# Mutating an antibody Fv against a VRR-NUC domain protein

The starting design is an antibody Fv that sits against a helical surface and a neighbouring loop of its target, a VRR-NUC domain-containing protein from metagenomes. All structures and effects on binding described here come from computer modelling, not experiment.

Target sequence: MKRVTEETMLKGQVKDYLNIMGVFNYPVLQGMGAYKGIPDRIMHFKGQVHYLEIKKPKGELSPHQITFQEQCKEDKINYHVIRTIEDLQIIIEEQYNE

Starting design: VH: QVQLQQSDAELVKPGASVKISCKASGYTFTIGFMHWVKQKPEQGLEWIGYIFTSRGSTKYNEKFKGKATLTADKSSSTAYMQLNSLTSEDSAVYFCKMEGLDYWGQGTTLTVSS VL: DIVMTQSQKFMSTSLGNRVSVTCKASQNVRNYLAWFQQKPGQSPKTLIYSATSRHSGVPDRFTGSGSGTDFTLTINNVQSEDLAEYFCQQSFTPRLTFGGGTKLEIK

The two are predicted to dock like this:
């Protein structure tokens, strides 16, 4: 029986994908002085910072995450919700062509 | 170990078509962009296009639209480039190249001779 | 298109010397710059990616420096196997563009 959640498995898949693609990325450790609602992982791509909020397929954003997302939208900061590795691939291709 | 193995050299007549393969191993084929590059001795390296192997989407250098067609077969981890209506100007070495980890195939020499 | 210029087409040196190959981009490409080595009759081999990061298995005598528009590949303690042509490439745009190459000769 697996001891990891679907979300934890997806976090590992995102890390591995970005590393193989050569995309600079790093996690944010939650609950260690981190800003409430900050996404799980950050990547740098094409000279821009991207927040990656990793959720299981039917997972909802918390109230703090919603507030953070809305502030990113207002400030035109790249914020993405990743529910599958395919979501990340779509974002990479879109950003690659901008 | 990442490896991109291309098909053998081709000698063809003008007007023919050729399909060059690039078989990937040592990594997950569907993760990224496979680029194709043309090299002629006096003209350097020239980008042909890419295929995003997870989605099958392509982008072409305008110069090669209609000349080159890029496809991929996920089940065999192989990317393909078809070159049509060949002329002597198409004689070159053609490379596949993986984005990210920047590995190159060994090259496929195409000679178009009357 | 982003034009990549290698102003020196040929360079000549002796074993053990230090050489620098330069590459200039017509636009800011951040650190999306790679260096390749190509020996006669062979495919290119990646030396440096992300402007400064050494590719797997590349000796530490090869170093990349620079960012933005001006980039340098430095080869310290030149060895006989370094007889090759060296190219830069930008990948800031999906339309890859390449420098014209610098042929290194060893006396």
């Amino acid at each position: 029986m697996k001891r990891v959640t679907e979300e934890t498995m997806l976090k590992g898949q995102v890390k591995d994908y970005l590393n193989i693609m050569g995309v600079f990325n790093y996690p944010v450790l939650q609950g260690m002085g981190a800003y409430k609602g900050i996404p799980d992982r950050i990547m740098h791509f094409k000279g821009q910072v991207h927040y990656l909020e990793i959720k299981k397929p039917k997972g909802e954003l918390s109230p703090h995450q919603i507030t953070f997302q809305e502030q990113c939208k207002e400030d035109k900061i790249n914020y993405h919700v990743i529910r599958t590795i395919e979501d990340l691939q779509i974002i990479i291709e879109e950003q690659y062509n901008e | 170990q990442v490896q991109l193995q291309q098909s053998d050299a081709e000698l063809v007549k003008p007007g023919a078509s050729v399909k060059i393969s690039c078989k990937a191993s040592g990594y997950t084929f569907t993760i990224g962009f496979m680029h194709w590059v043309k090299q002629k001795p006096e003209q350097g390296l020239e980008w042909i296009g890419y295929i995003f192997t997870s989605r099958g989407s392509t982008k072409y250098n305008e110069k090669f639209k209609g000349k080159a067609t890029l496809t991929a077969d996920k089940s065999s981890s192989t990317a393909y480039m078809q070159l049509n209506s060949l002329t002597s100007e198409d004689s070159a070495v053609y490379f596949c190249k993986m984005e990210g980890l920047d590995y190159w195939g060994q090259g496929t020499t195409l000679t178009v001779s009357s | 298109d982003i034009v990549m210029t290698q102003s020196q087409k040929f360079m000549s040196t002796s074993l053990g010397n230090r050489v620098s190959v330069t590459c200039k981009a017509s636009q800011n490409v951040r650190n999306y710059l790679a260096w390749f080595q190509q020996k006669p009759g062979q495919s290119p081999k990646t030396l440096i990616y992300s402007a400064t990061s050494r590719h797997s298995g590349v000796p530490d005598r090869f170093t990349g420096s620079g960012s933005g528009t001006d980039f340098t590949l430095t080869i310290n303690n030149v060895q006989s196997e370094d007889l090759a042509e060296y190219f830069c490439q930008q990948s800031f745009t999906p339309r890859l563009t390449f420098g014209g190459g610098t042929k290194l000769e060893i006396k």

Numbering runs sequentially along each chain. Antibody residues are marked heavy or light, and unmarked residues belong to the target.

The heavy chain covers the helices. Heavy Ile31 lies against Tyr17 and Ile20, heavy Phe33 spans Met21, Ile92, Glu93 and Tyr96, and CDR-H2 makes polar contacts with Glu93 and Asn97. Heavy His35 and heavy Glu99 hydrogen-bond to Tyr96. Light Tyr32 and light Phe92 hold Lys46 in the loop.

Each design is made from, and compared with, the best one so far, called the working design.

## Heavy S57R and L101W

Heavy Ser57 hydrogen-bonds to Glu93, and heavy Leu101 rests on Ile20. With arginine and tryptophan in their places, the design is a poorer predicted binder and is dropped. The model cannot place it reliably on the target. Both side chains are larger, so crowding is plausible, but either could be responsible.

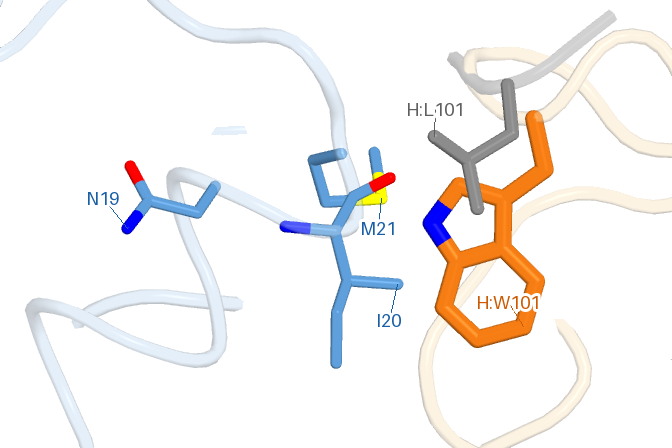
Heavy L101W, overlaid on the earlier design's pose near Asn19, Ile20 and Met21, with the old side chain gray, the new one orange and target residues blue. In every panel, a dashed line is a polar contact in that particular model; the text goes by what most predictions agree on, which may be fewer bonds.

## Light S91D

Light Ser91, in CDR-L3, has no consistent contact with the target. An aspartate here is predicted to bind more weakly, so the serine stays. The docking becomes uncertain, and no lost contact explains why. The added charge may be poorly accommodated among its present neighbours.

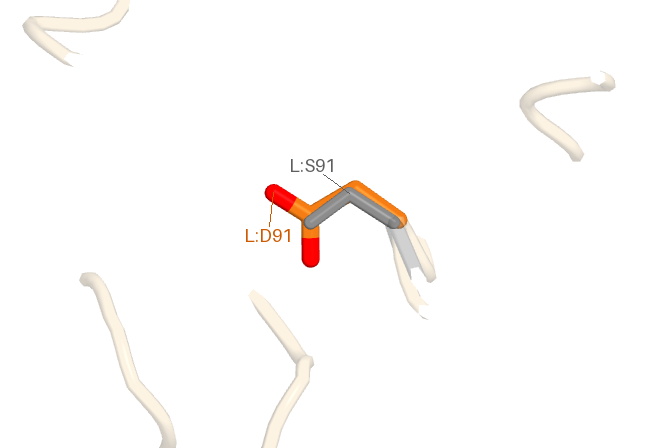
Light S91D, with no target residue near enough to be drawn.

## Heavy R55I and S57A, light L96N

Heavy Arg55 forms a salt bridge with Glu93 and leans on Ile90, heavy Ser57 also bonds to Glu93, and light Leu96 only grazes Tyr96. The triple mutant is a poorer predicted binder and is set aside. No dependable complex emerges. Neither isoleucine nor alanine offers a side-chain hydrogen bond, so Glu93 probably loses its partners, though the light-chain mutation may also matter.

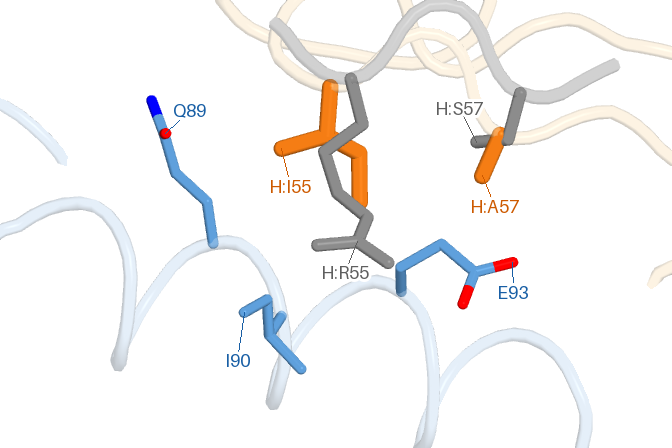
Heavy R55I and S57A beside Gln89, Ile90 and Glu93.

## Heavy G100I

Heavy Gly100, in CDR-H3, just brushes Ile20, Met21 and Gly22. Isoleucine makes the Fv a better predicted binder, and this becomes the working design. The new side chain settles against Met21, while heavy Phe33 gives up its contact with that residue. A nonpolar side chain probably covers this hydrophobic spot in a way glycine cannot.

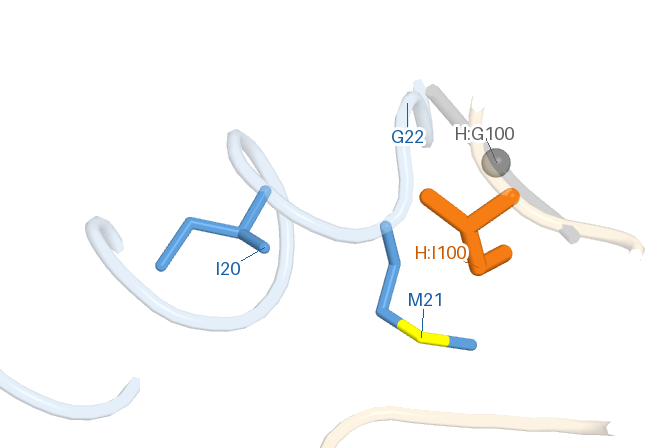
Heavy G100I near Ile20, Met21 and Gly22.

## Heavy T30Y and R55N, light F92S

Heavy Thr30 now only skims Gln89. Heavy Arg55 lies along Gln89 and Ile90 and pairs with Glu93, while light Phe92 meets Lys46 with both its ring and a backbone hydrogen bond. Changing all three gives a design predicted to bind far more weakly, and it is discarded. Its position on the target is unresolved. Giving up the charge beside Glu93 and the ring beside Lys46 may loosen both ends of the interface at once.

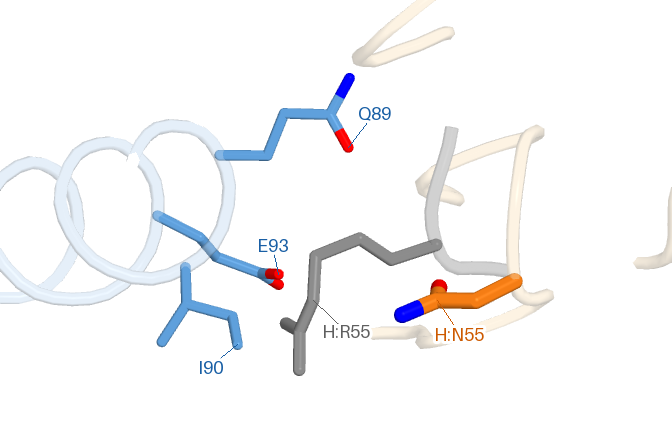
Heavy R55N, superimposed on the earlier design's pose, with Gln89, Ile90 and Glu93.

## Heavy K59Q, light Y32E and L96A

Heavy Lys59 hydrogen-bonds to Asn97, light Tyr32 lies against Lys46 and bonds to its backbone, and light Leu96 is at the fringe of Tyr96. Together the mutations yield a poorer predicted binder, and none is kept.

Light Glu32 forms a salt bridge with Lys46, and light Ser91 gains a backbone hydrogen bond to it, but light Phe92 loses its hold there. Heavy Gln59 touches Asn97 without bonding, and light Ala96 makes no lasting contact. The new salt bridge apparently does not repay these losses.

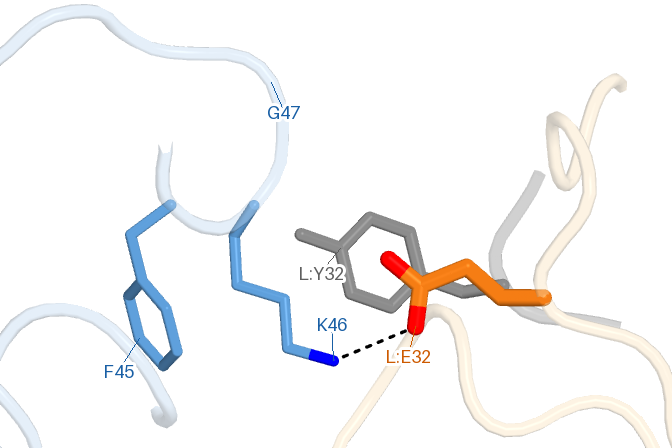
Light Y32E next to Phe45, Lys46 and Gly47.

## Heavy Y50R

In the working design, heavy Tyr50 hydrogen-bonds to Glu93 and Asn97 and sits against Tyr96. Arginine makes this a much poorer predicted binder, so the tyrosine remains. The model finds no convincing arrangement for the complex. Although arginine could in principle pair with Glu93, the site probably needs a rigid ring that holds a hydroxyl in place.

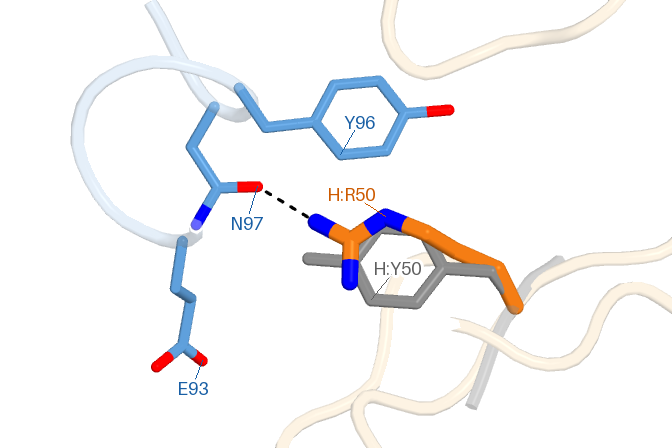
Heavy Y50R among Glu93, Tyr96 and Asn97.

## Heavy I31V, light R30Y and P94A

Heavy Ile31 contacts Tyr17 and Ile20, with a backbone hydrogen bond to Tyr17. Light Arg30 rests on Gly47, and light Pro94 on Tyr96 and Asn97. This design is predicted to bind more tightly, and all three mutations carry forward.

Heavy Val31 keeps the old contacts and adds Met21, light Tyr30 stays against Gly47, and light Ser91 gains a backbone hydrogen bond to Lys46. Light Ala94 makes a backbone-to-backbone hydrogen bond with Tyr96, plausibly using the amide hydrogen that proline lacks. This design alone cannot apportion the gain.

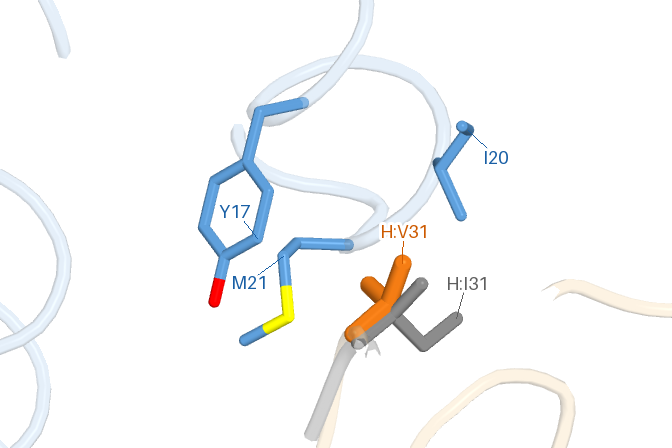
Heavy I31V with Tyr17, Ile20 and Met21.

## Heavy R55L and S57P, light A94F

Heavy Arg55 and heavy Ser57 both bond to Glu93, and light Ala94 has its backbone bond to Tyr96. With all three replaced, the Fv is predicted to bind much more weakly, and the working design stands.

Heavy Leu55 still lies along Gln89 and Ile90, heavy Pro57 touches Glu93, and light Phe94 meets Tyr96 and Asn97. The salt bridge and hydrogen bonds from these positions are gone, however, and nonpolar contact seems a poor substitute.

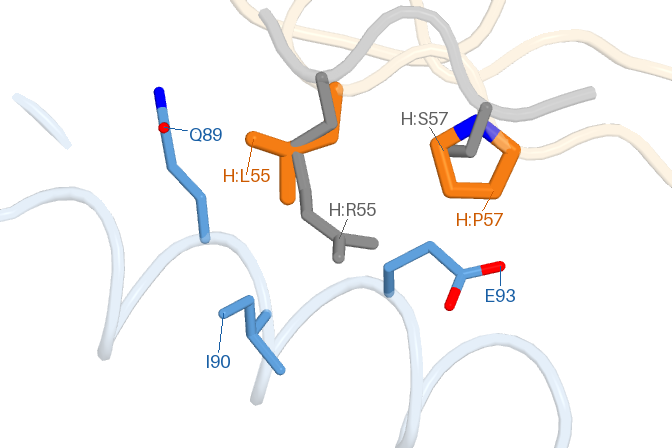
Heavy R55L and S57P alongside Gln89, Ile90 and Glu93.

## Heavy S57M

Here only heavy Ser57, with its hydrogen bond to Glu93, is changed. The methionine version is a poorer predicted binder and is not kept. It presses against Glu93 without bonding. The hydrogen bonds from heavy Tyr50 to Glu93 and from light Ala94 to Tyr96 also disappear, suggesting that the small hydroxyl side chain supports a wider polar network.

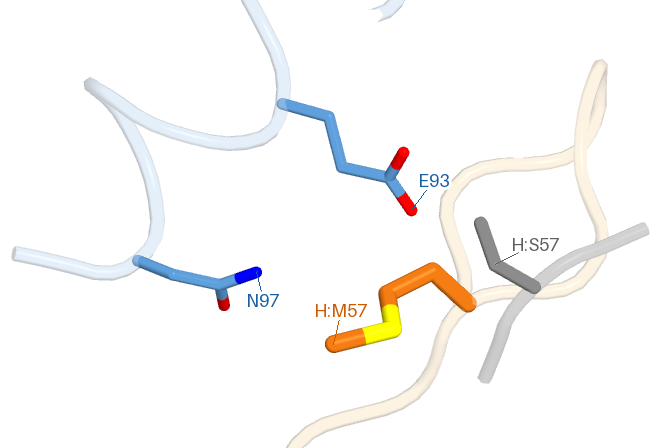
Heavy S57M near Glu93 and Asn97.

## Heavy E99Y, light Y32N

Heavy Glu99 touches and hydrogen-bonds to Tyr96, and light Tyr32 lies against Lys46 and bonds to its backbone. The pair of mutations gives a better predicted binder, which takes over as the working design.

Heavy Tyr99 trades the hydrogen bond for contact with both Phe45 and Tyr96, while light Asn32 preserves the interactions with Lys46. Heavy Ser54 now reaches Tyr17 and Gln89, and heavy Tyr50 fits closer to Glu93. In exchange, heavy Ile100 leaves Met21, light Tyr30 leaves Gly47, and light Ser91 loses its bond to Lys46. The added aromatic contact may help, but neither mutation is tested alone.

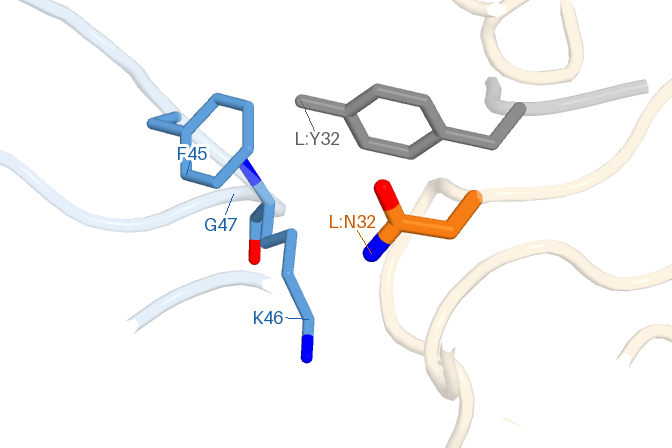
Light Y32N beside Phe45, Lys46 and Gly47.

## Heavy I100G, light N32S

Heavy Ile100 now lies against Val23 and Phe45, and light Asn32 holds Lys46. Shortening both produces a design predicted to bind more weakly, and it is dropped. Neither new residue keeps a regular contact, and heavy Tyr50 eases away from Glu93. This fits the earlier benefit of filling heavy position 100, though the loss at Lys46 may contribute.

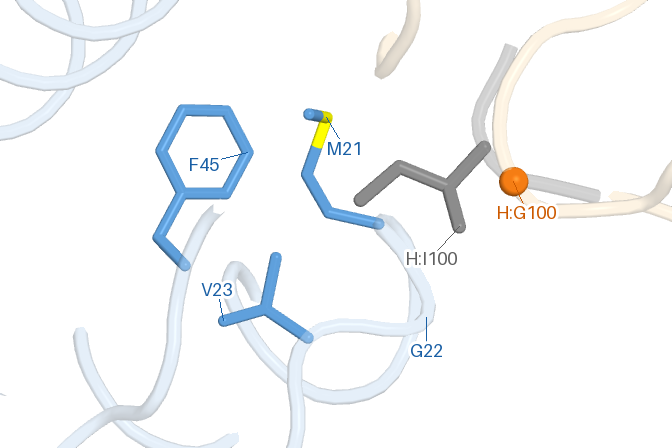
Heavy I100G with Met21, Gly22, Val23 and Phe45.

## Heavy V31I

Heavy Val31 nestles among Tyr17, Ile20 and Met21. Restoring the original isoleucine makes a poorer predicted binder, so valine stays. Isoleucine touches the same residues, and the contacts do not explain the difference. The smaller side chain may simply fit better.

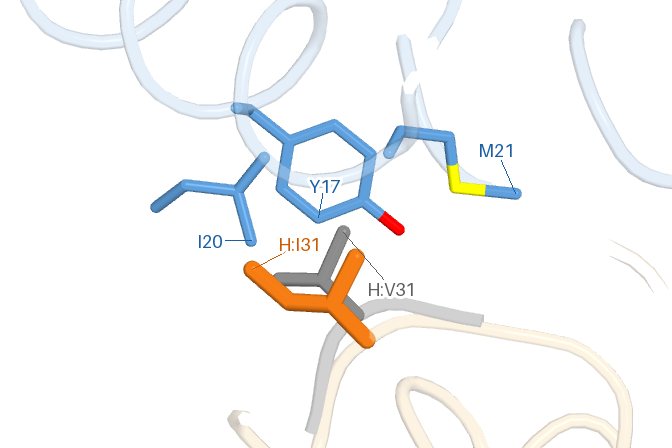
Heavy V31I against Tyr17, Ile20 and Met21.

## Heavy I100P, light S91D

Heavy Ile100 contacts Val23 and Phe45, while light Ser91 is only just within reach of Tyr96. The double mutant is predicted to bind more tightly and becomes the working design.

Heavy Pro100 sits on Met21, and light Asp91 engages Lys46 through a salt bridge and a backbone hydrogen bond. Heavy Tyr99 gains contact with Met21 and a hydrogen bond to Lys46, and heavy Val31 regains its backbone bond to Tyr17. Heavy Ser54 lets go of Tyr17 and Gln89, and heavy Tyr50 of Tyr96.

Light S91D alone gave a poorer predicted binder in the starting design. The mutations since then may give the aspartate access to Lys46, or the proline may supply the gain.

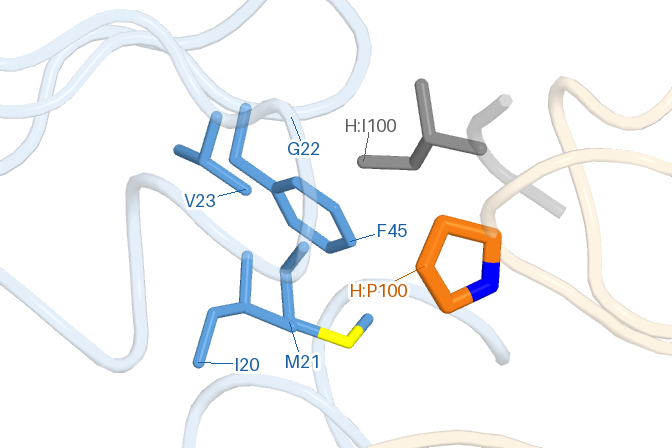
Heavy I100P near Ile20, Met21, Gly22, Val23 and Phe45.

## Heavy T30H

Heavy Thr30 makes only glancing contact with Gln89. With histidine, predicted binding is essentially unchanged, and the threonine is retained. The histidine finds no steady partner, so this edge position probably contributes little.

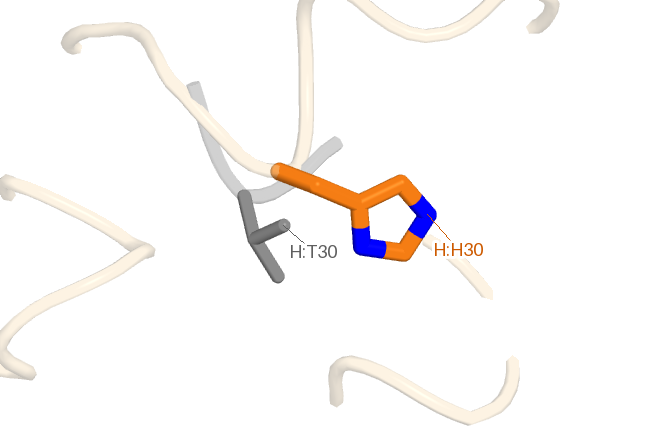
Heavy T30H, with no target residue close enough to show.

## Heavy F33I and S57A, light F92N

Heavy Phe33 spans Met21, Ile92, Glu93 and Tyr96, heavy Ser57 bonds to Glu93, and light Phe92 flanks Lys46. The result of replacing them is a far poorer predicted binder, which is discarded. The model no longer settles on a binding mode. Removing the rings and the hydroxyl probably weakens several parts of the interface, and their effects cannot be separated.

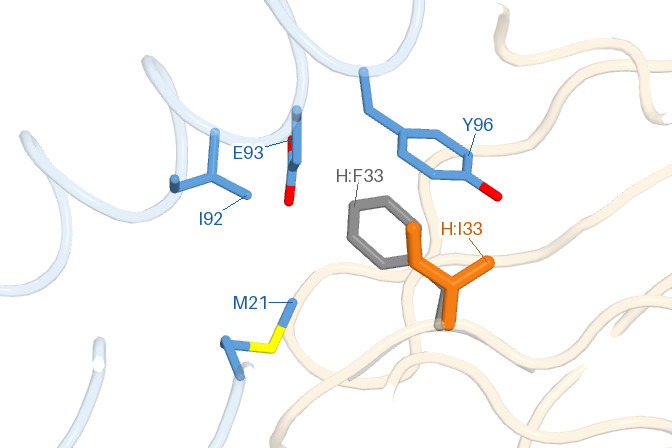
Heavy F33I with Met21, Ile92, Glu93 and Tyr96.

## The resulting design

The best design overall is the one formed by adding heavy I100P and light S91D. It is a far better predicted binder than the start, and its interface is modelled with confidence. Relative to the start, it carries heavy I31V, E99Y and G100P and light R30Y, Y32N, S91D and P94A.

Final design: VH: QVQLQQSDAELVKPGASVKISCKASGYTFTVGFMHWVKQKPEQGLEWIGYIFTSRGSTKYNEKFKGKATLTADKSSSTAYMQLNSLTSEDSAVYFCKMYPLDYWGQGTTLTVSS VL: DIVMTQSQKFMSTSLGNRVSVTCKASQNVYNNLAWFQQKPGQSPKTLIYSATSRHSGVPDRFTGSGSGTDFTLTINNVQSEDLAEYFCQQDFTARLTFGGGTKLEIK

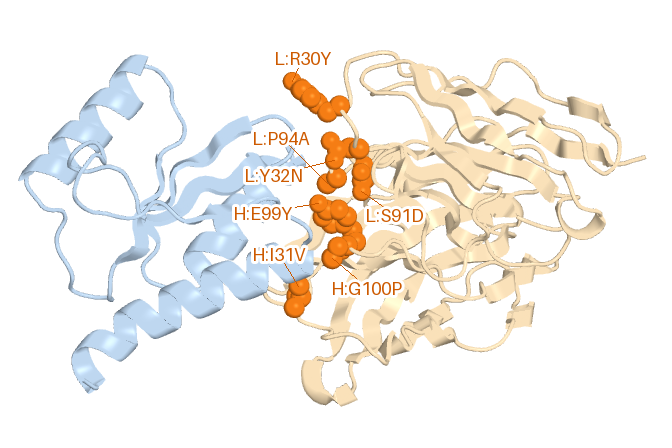
The whole final complex, with the target pale blue, the binder pale orange and side chains that differ from the start as orange spheres.

## What the target wants from a binder

The predictions favor polar partners around Glu93: heavy Tyr50, heavy Arg55 and heavy Ser57. Every design that alters one of them is a poorer predicted binder, with single mutations supporting the tyrosine and serine directly.

On the hydrophobic patch of Tyr17, Ile20 and Met21, they favor compact nonpolar side chains: valine over isoleucine at heavy 31, and isoleucine or proline over glycine at heavy 100. Around Tyr96, the best design has rings at heavy 33 and 99, a hydrogen bond from heavy His35 and a backbone bond from light Ala94. It holds Lys46 with light Asn32, light Asp91, light Phe92 and heavy Tyr99. Most of these choices are supported only in combination.

The predictions argue against trading the bonds to Glu93 for nonpolar bulk, or stripping the rings from heavy 33, heavy 50 and light 92. They also caution against adding a charge just because an opposite one is nearby: an acid near Lys46 appears in both better and poorer predicted binders, so its value seems to depend on the surrounding residues.